# Shaping a minibinder against a hemerythrin-like protein

The target was the hemerythrin-like metal-binding protein from Maridesulfovibrio.

Target sequence: MSSKTASGQPLHTGIGVIDSQHQTFFTILNKIRKKTLEGDSSDLSSFIEEIHLYTLYHFESEEIMMQKAGVPNLEEHKKIHQDFVEKVEELKLKCIVEDEDLVQDMTDTLESWFVNHILNIDKRDLEYVKNNS

Starting binder: MSSTSVEILMRLMRLLIELMKAYIENGSPGAGKDLIKDIIEDFREQIKEVLEEEYSEEESEEVEKLKKELIELLKELKKKTSKQ

Predicted complex (target, then binder):
């Protein structure tokens, strides 16, 4: 099924590997959300670990790309990523007990953050990458 | 290779090692069976560069440890993913 935000707004940055990573991130979140809505707590901790590690992979991929292109705001962008990683780690610890309400709040928080980050920060800096690589 | 470039490559190697270990232990329940293959493909050129680069003597010891671990995990992952 084709994927867009609930508002129908396109999230693509125009860099295929980054756009694919964004889609994979939302796929994992959507599966977590479906499991919590269905009351299925099996393997929730493994899904939470997967999203945490995928976030680290995704941010490293963006940062390497931006560093190679000489993005002027790279250090600011990396700090935004680091602050979010710390939040994900905090949420992961809270979800160790596999409380479905906490997991639901986590998925909502992560989704909202990523949508906002892609639309407002990634598009600016990845546009620079496209124009300077 | 500058020390900054080597530091970035070592950071990448450590991250990839952790991702591969997690996949071997837990799989990819959210994204599905091909997640780690996609990650490896995304970083294919950097992995090749790391494996072929020459480093200073001090950098060489730490880099060689990471290279060996990365190579062993890549072999293990190829067995796991090719059987699926």
């Amino acid at each position: 099924m084709s994927s867009k935000t609930a508002s129908g707004q396109p999230l693509h940055t125009g860099i295929g590997v980054i756009d694919s990573q964004h889609q994979t991130f939302f796929t994992i979140l959507n599966k977590i959300r479906k499991k919590t809505l269905e009351g299925d707590s099996s393997d929730l901790s493994s899904f939470i670990e997967e999203i945490h590690l995928y976030t680290l992979y995704h941010f490293e991929s963006e940062e390497i790309m931006m560093q190679k292109a000489g993005v002027p705001n790279l250090e600011e962008h990396k700090k935004i990523h680091q602050d979010f990683v710390e939040k994900v780690e905090e949420l992961k610890l809270k979800c160790i007990v596999e409380d479905e309400d906490l997991v639901q709040d986590m998925t909502d928080t992560l989704e909202s953050w990523f949508v906002n980050h892609i639309l407002n920060i990634d598009k600016r800096d990845l546009e620079y990458v496209k124009n300077n690589s | 290779m500058s020390s900054t470039s080597v530091e970035i490559l070592m950071r990448l190697m450590r991250l990839l090692i952790e991702l591969m270990k997690a996949y071997i232990e837990n799989g990819s329940p959210g994204a599905g069976k091909d997640l780690i293959k996609d990650i490896i493909e995304d970083f294919r050129e950097q992995i090749k560069e790391v494996l072929e680069e020459e480093y200073s003597e001090e950098e060489s010891e730490e880099v060689e440890k990471l290279k060996k671990e990365l190579i062993e995990l890549l072999k293990e992952l190829k067995k796991k993913t090719s059987k699926q």

All structures and outcomes described here came from model predictions rather than experiments.

## The surface around target Y57

The first candidate was L16Q + E61A. Neither binder residue, in helices 1 and 3 respectively, had steadily touched the target. It scored far above the start and became the working design. Q16 lay against target Y57, A61 stayed off the interface, and binder D38 gained a hydrogen bond to target S20. Glutamine may suit a partly exposed tyrosine, but neither replacement was tested alone.

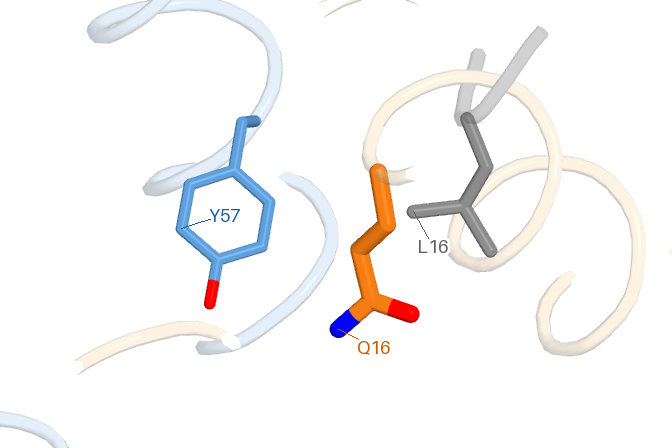
L16Q beside target Y57, with the old side chain gray, the new one orange and target residues blue. Each close-up shows one of several predicted models, with close polar atoms joined by dashes; a bond that most other predictions lack is treated as absent in the text.

L12K + Q16Y + D38F came next. Binder L12 had touched target Y57, E60 and S61, Q16 had touched Y57, and D38 in helix 2 had hydrogen-bonded to target S20, T24 and Y54. The candidate was far inferior by the score, with no reliable placement. Phenylalanine cannot make those hydrogen bonds, one possible cause among several.

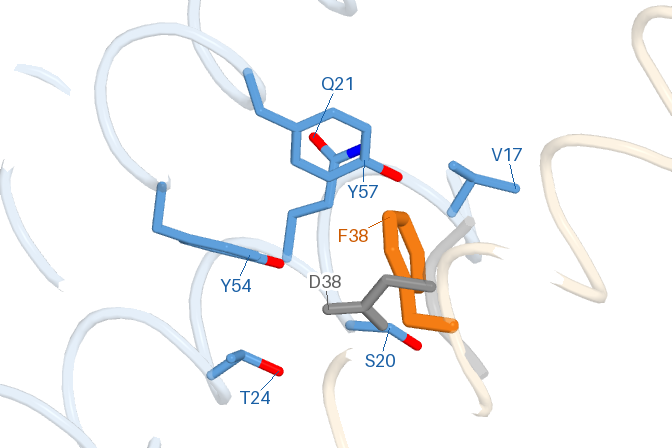
D38F near target S20, Q21, T24 and Y54.

L12Y + S28K replaced the same leucine and a loop serine hydrogen-bonded to target E50. The modelled interaction got weaker. The binder sat differently, with Y12 on target Y54 and Y57 and K28 only grazing target D43, S45 and S46. The ring may have fitted the leucine's old site poorly.

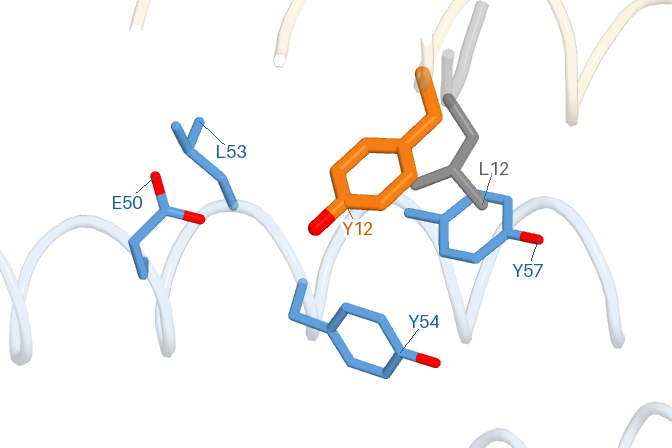
L12Y with target L53, Y54 and Y57.

In L12E + P29I + Q46L, L12 changed along with loop P29, which had rested on target S46, F47 and E50, and helix 2's Q46, which had hydrogen-bonded to target S61. This was predicted to destabilize the complex greatly, and no dependable pose emerged. Repulsion between binder E12 and target E60 was a plausible contributor.

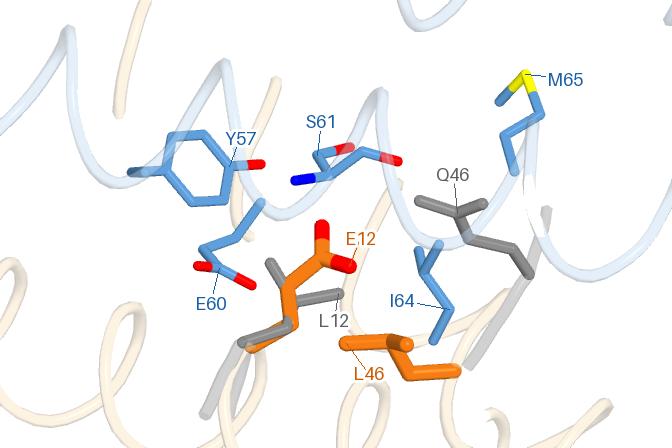
L12E and Q46L near target Y57, E60, S61 and M65.

## Along helices 1 and 2 and their connecting loop

S5L + Q16F + P29I + I39V altered binder S5, hydrogen-bonded to target Q67, Q16 and I39, on or near target Y57, and the loop proline again. It scored far below the working design. In a shifted pose, L5 touched target Q67 and K68, F16 kept Y57 and V39 met Y54, but I29 hardly reached E50. Losing proline's rigidity may have unsettled the loop.

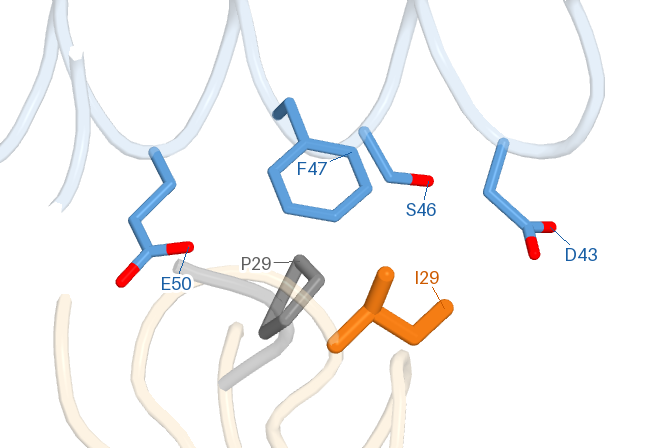
P29I near target S46, F47 and E50.

L15F + Q46M replaced a helix 1 leucine lying on target L56, Y57 and E60, and the glutamine bonded to target S61. The modelled interaction became much weaker. F15 lost target E60, while M46 touched target V17 and S61 without hydrogen bonds, so the lost polar pairing may have mattered.

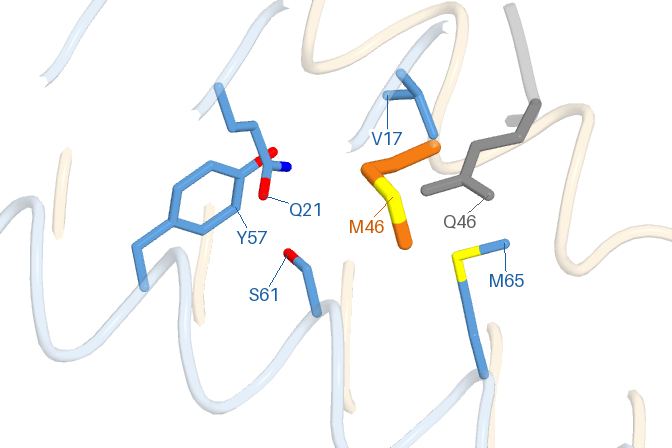
Q46M with target V17, Y57, S61 and M65.

L12K + L15Y + A22L + D42E changed both leucines beside target Y57 and E60, an alanine with no steady contact, and an aspartate hydrogen-bonded to target Y57 and S61. Predicted to stabilize the complex greatly, it became the working design. The pose shifted: K12 and Y15 kept their predecessors' partners, L22 reached target E49, E50 and L53, and E42 hydrogen-bonded to target Q21 and Y57. Longer side chains probably extended the contact surface, though none could be credited alone. L12K had also appeared in a rejected candidate, so context mattered.

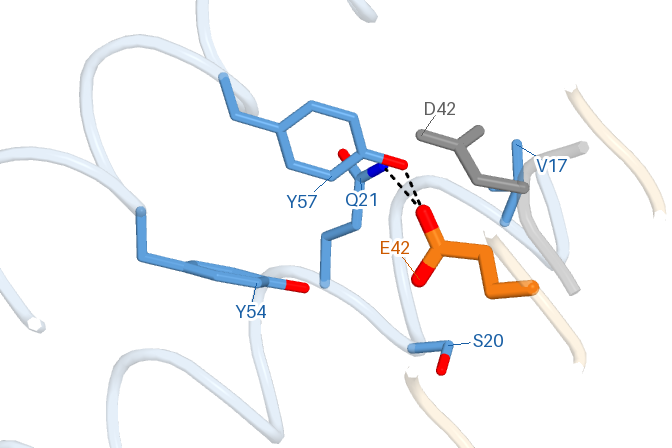
D42E with target V17, Q21 and Y57.

Then came N26R + G30W + D38Q. Binder N26, late in helix 1, had only brushed target S46, the backbone of loop G30 had hydrogen-bonded to target K31 and E50, and D38 no longer had a steady partner. The candidate was superior by the score and was carried forward. R26 formed a salt bridge with target D43 and a hydrogen bond with S46, W30 covered target D43, S46, F47 and E50, and Q38 hydrogen-bonded to target T24. Complementary charge and a broad ring likely secured this end.

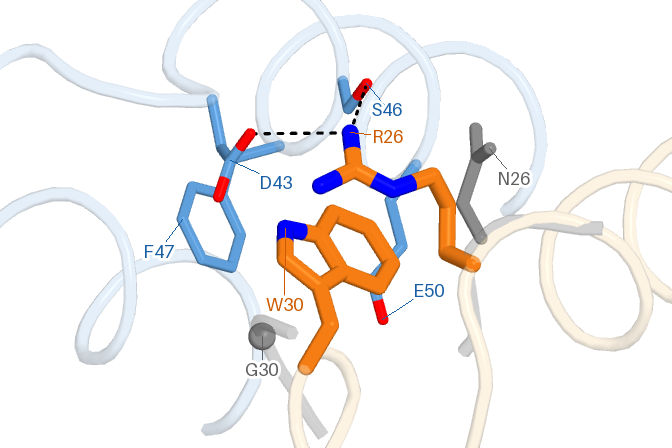
G30W and N26R with target D43, S46, F47 and E50.

## Contacts across the acidic stretch, target D43 to E63

R11E + L22M changed helix 1's salt bridge to target E60 and its leucine on target E49 and E50. The score fell far below that of the working design. E11 still touched target E60, now with like charge, and M22 kept only target E50. The charge reversal was the likelier cause.

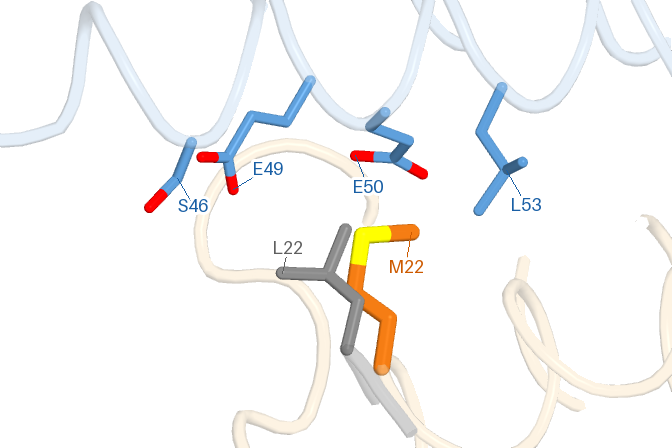
L22M near target E49, E50 and L53.

L9Y + A31I + E53L replaced a helix 1 leucine on target I64, a loop alanine whose backbone bonded to target K31, and a later loop's glutamate paired with target K68. The modelled interaction weakened. Y9 stayed on target I64, but I31 and L53 made no steady contact, suggesting that the lost polar links counted.

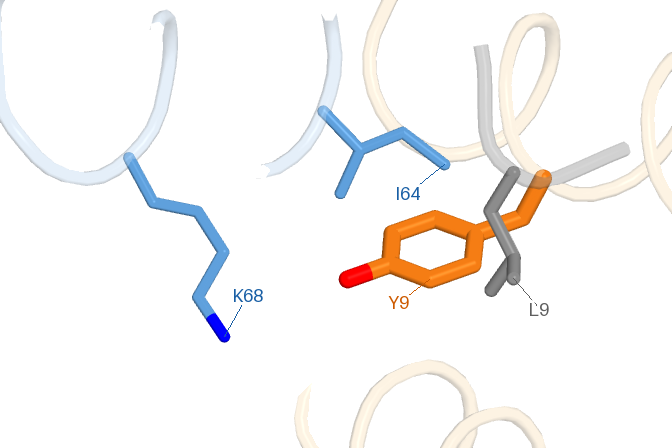
L9Y beside target I64 and K68.

For K12I + E53D, the old lysine had spanned target Y57, E60, S61 and I64, and the glutamate had paired with target K68. The pair was predicted to destabilize the complex substantially. D53 kept the salt bridge, whereas I12 reached only target Y57 and E60. Lysine's length and positive charge probably suited this pose better.

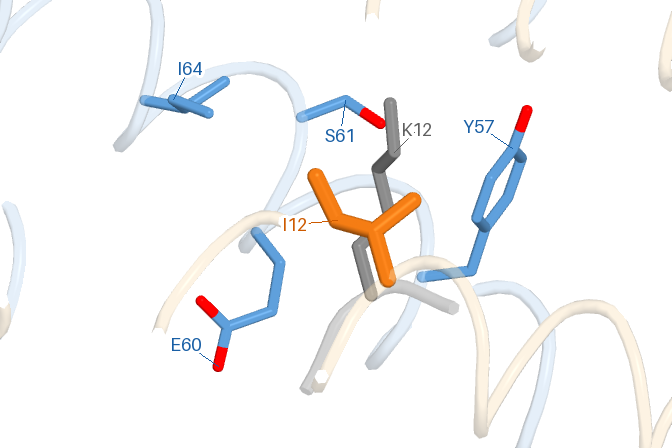
K12I with target Y57, E60, S61 and I64.

Q16D + L22V + F43I shortened two binder residues on target Y57 and the leucine on target E49 and E50. It proved far inferior by the score. D16 scarcely met target Y57, I43 retained it, and V22 touched target L53 instead of the glutamates. Reduced reach may have loosened helix 1.

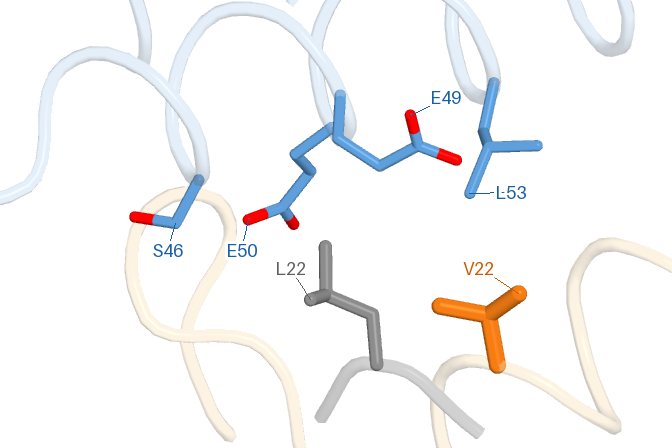
L22V near target E49, E50 and L53.

## Helix 2 and the neighboring loop

E18D + L35E + F43Y involved binder E18 on target L53, F43 on target Y57, and L35, loosely near target T24, T27, I28, K31 and E50. The modelled interaction got far weaker. D18 kept its partner, but E35 and Y43 had no steady contact. A new acid near target I28 and E50 may have been unfavorable.

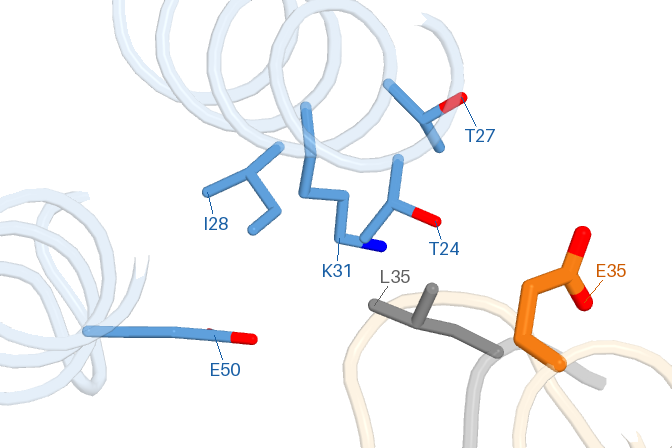
L35E near target T24, I28, K31 and E50.

W30A + A31S replaced the loop tryptophan covering target D43, S46, F47 and E50, and the alanine bonded to target K31. It scored below the working design. A30 touched target I28, K31 and F47 and bonded to E50 through its backbone, S31 just skimmed target T27, and binder R26 lost its salt bridge. The rearranged loop apparently made up only partly for the ring.

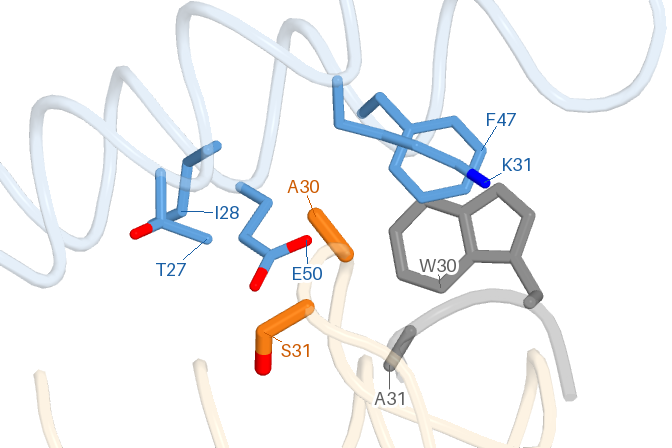
W30A and A31S with target T27, I28, K31, F47 and E50.

In L9T + Y15S + E42V, the old residues had contacted, in turn, target I64, the L56, Y57 and E60 patch, and, through hydrogen bonds, Y54 and Y57. A large destabilization of the complex was predicted. T9 lost contact, S15 barely reached the target, and V42 lay on target Y57, E60 and S61 without hydrogen bonds. The smaller side chains probably left the center underfilled.

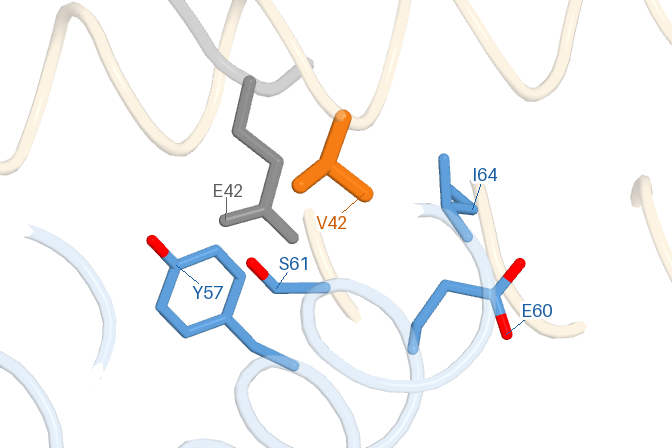
E42V with target Y57, E60 and S61.

## The length of helix 1

K12E + E18R + F43R reversed the charges of the lysine beside target E60 and the glutamate on target L53, and replaced the phenylalanine on target Y57. The candidate scored far below the working design and could not be placed confidently. As with L12E, an acid facing target E60 may have been repelled.

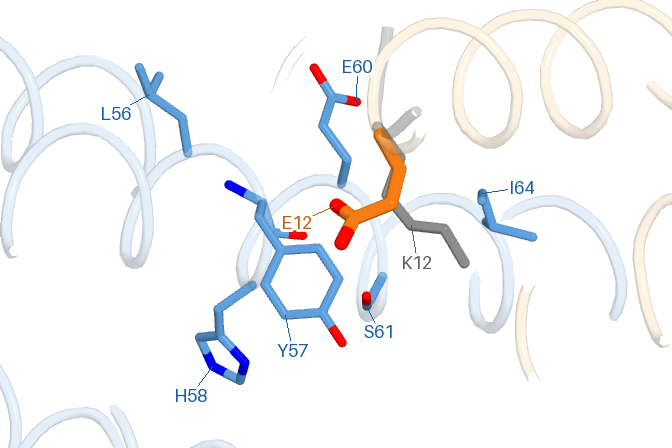
K12E near target Y57, E60, S61 and I64.

R26E + E53R reversed the binder's side of its salt bridges to target D43 and K68. The modelled interaction became far weaker. E26 kept a hydrogen bond to target S46 but lost D43, and R53 sat near the like-charged target K68. With both bridges gone, charge mismatch was the likely reason.

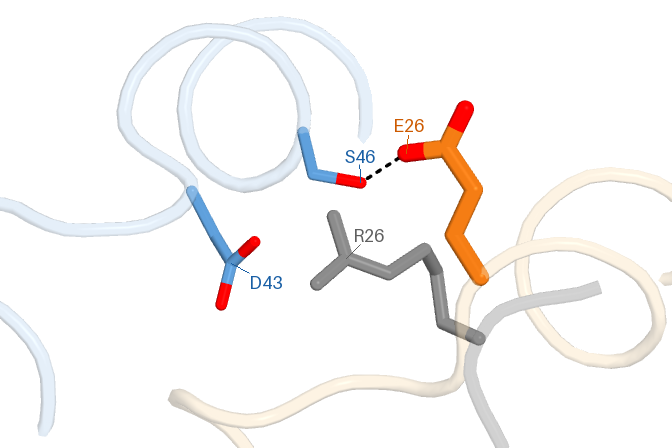
R26E with target D43 and S46.

Y15W + L19F + L22I altered the tyrosine on target L56, Y57 and E60, a leucine on target E50 and L53, and the leucine on target E49 and E50. By the score it was far inferior. The pose moved: F19 spread over target L53, Y54, L56 and Y57, while W15 kept only E60 and I22 touched only L53. The larger rings may have displaced helix 1.

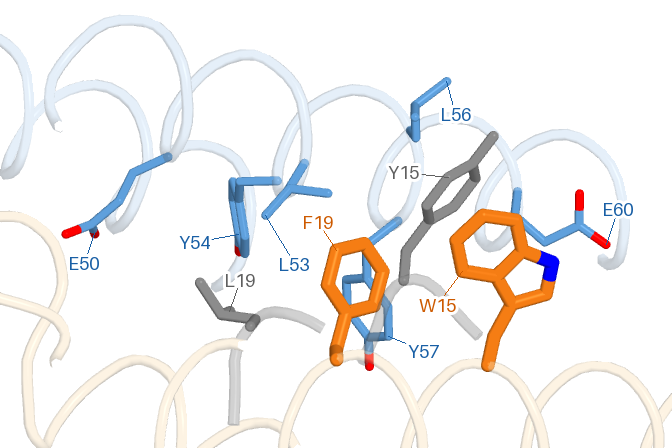
L19F and Y15W with target L53, Y54, L56, Y57 and E60.

## The interface as a whole

The best design was the working design reached with N26R + G30W + D38Q, which also carried L16Q + E61A and L12K + L15Y + A22L + D42E. It scored far above the start, with a confidently predicted interface.

Final binder: MSSTSVEILMRKMRYQIELMKLYIERGSPWAGKDLIKQIIEEFREQIKEVLEEEYSEEESAEVEKLKKELIELLKELKKKTSKQ

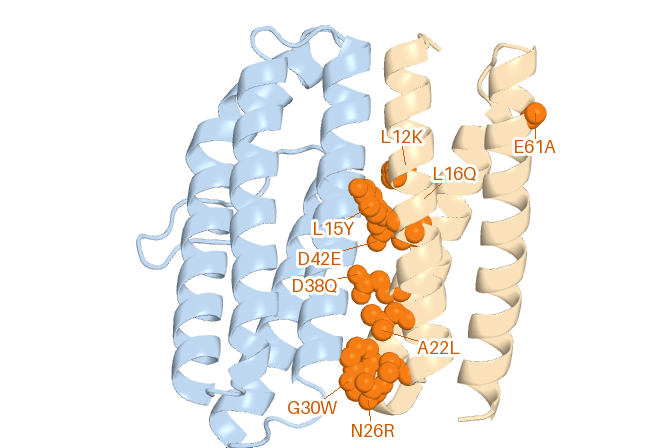
The final complex, with the target pale blue, the binder pale orange and replaced side chains as orange spheres.

Because replacements came in groups, preferences at single positions remained inferences. The predictions favored surrounding target Y57 with binder K12, Y15, Q16 and F43, plus the hydrogen-bonding side chains of E42 and Q46. Along helix 1, they favored aliphatic I8 and L9 against target I64, and leucines 19 and 22 over target E49, E50 and L53. At the loop end, they favored a broad ring, W30, on target F47, with Q38 of helix 2 bonding to target T24.

Charge complementarity was also favored: binder R11 and K12 by target E60, R26 by target D43, and E53 by target K68. The predictions argued against reversing these charges, shortening the side chains around target Y57, enlarging the binder's Y15 and L19 together, or replacing its loop proline P29 with isoleucine.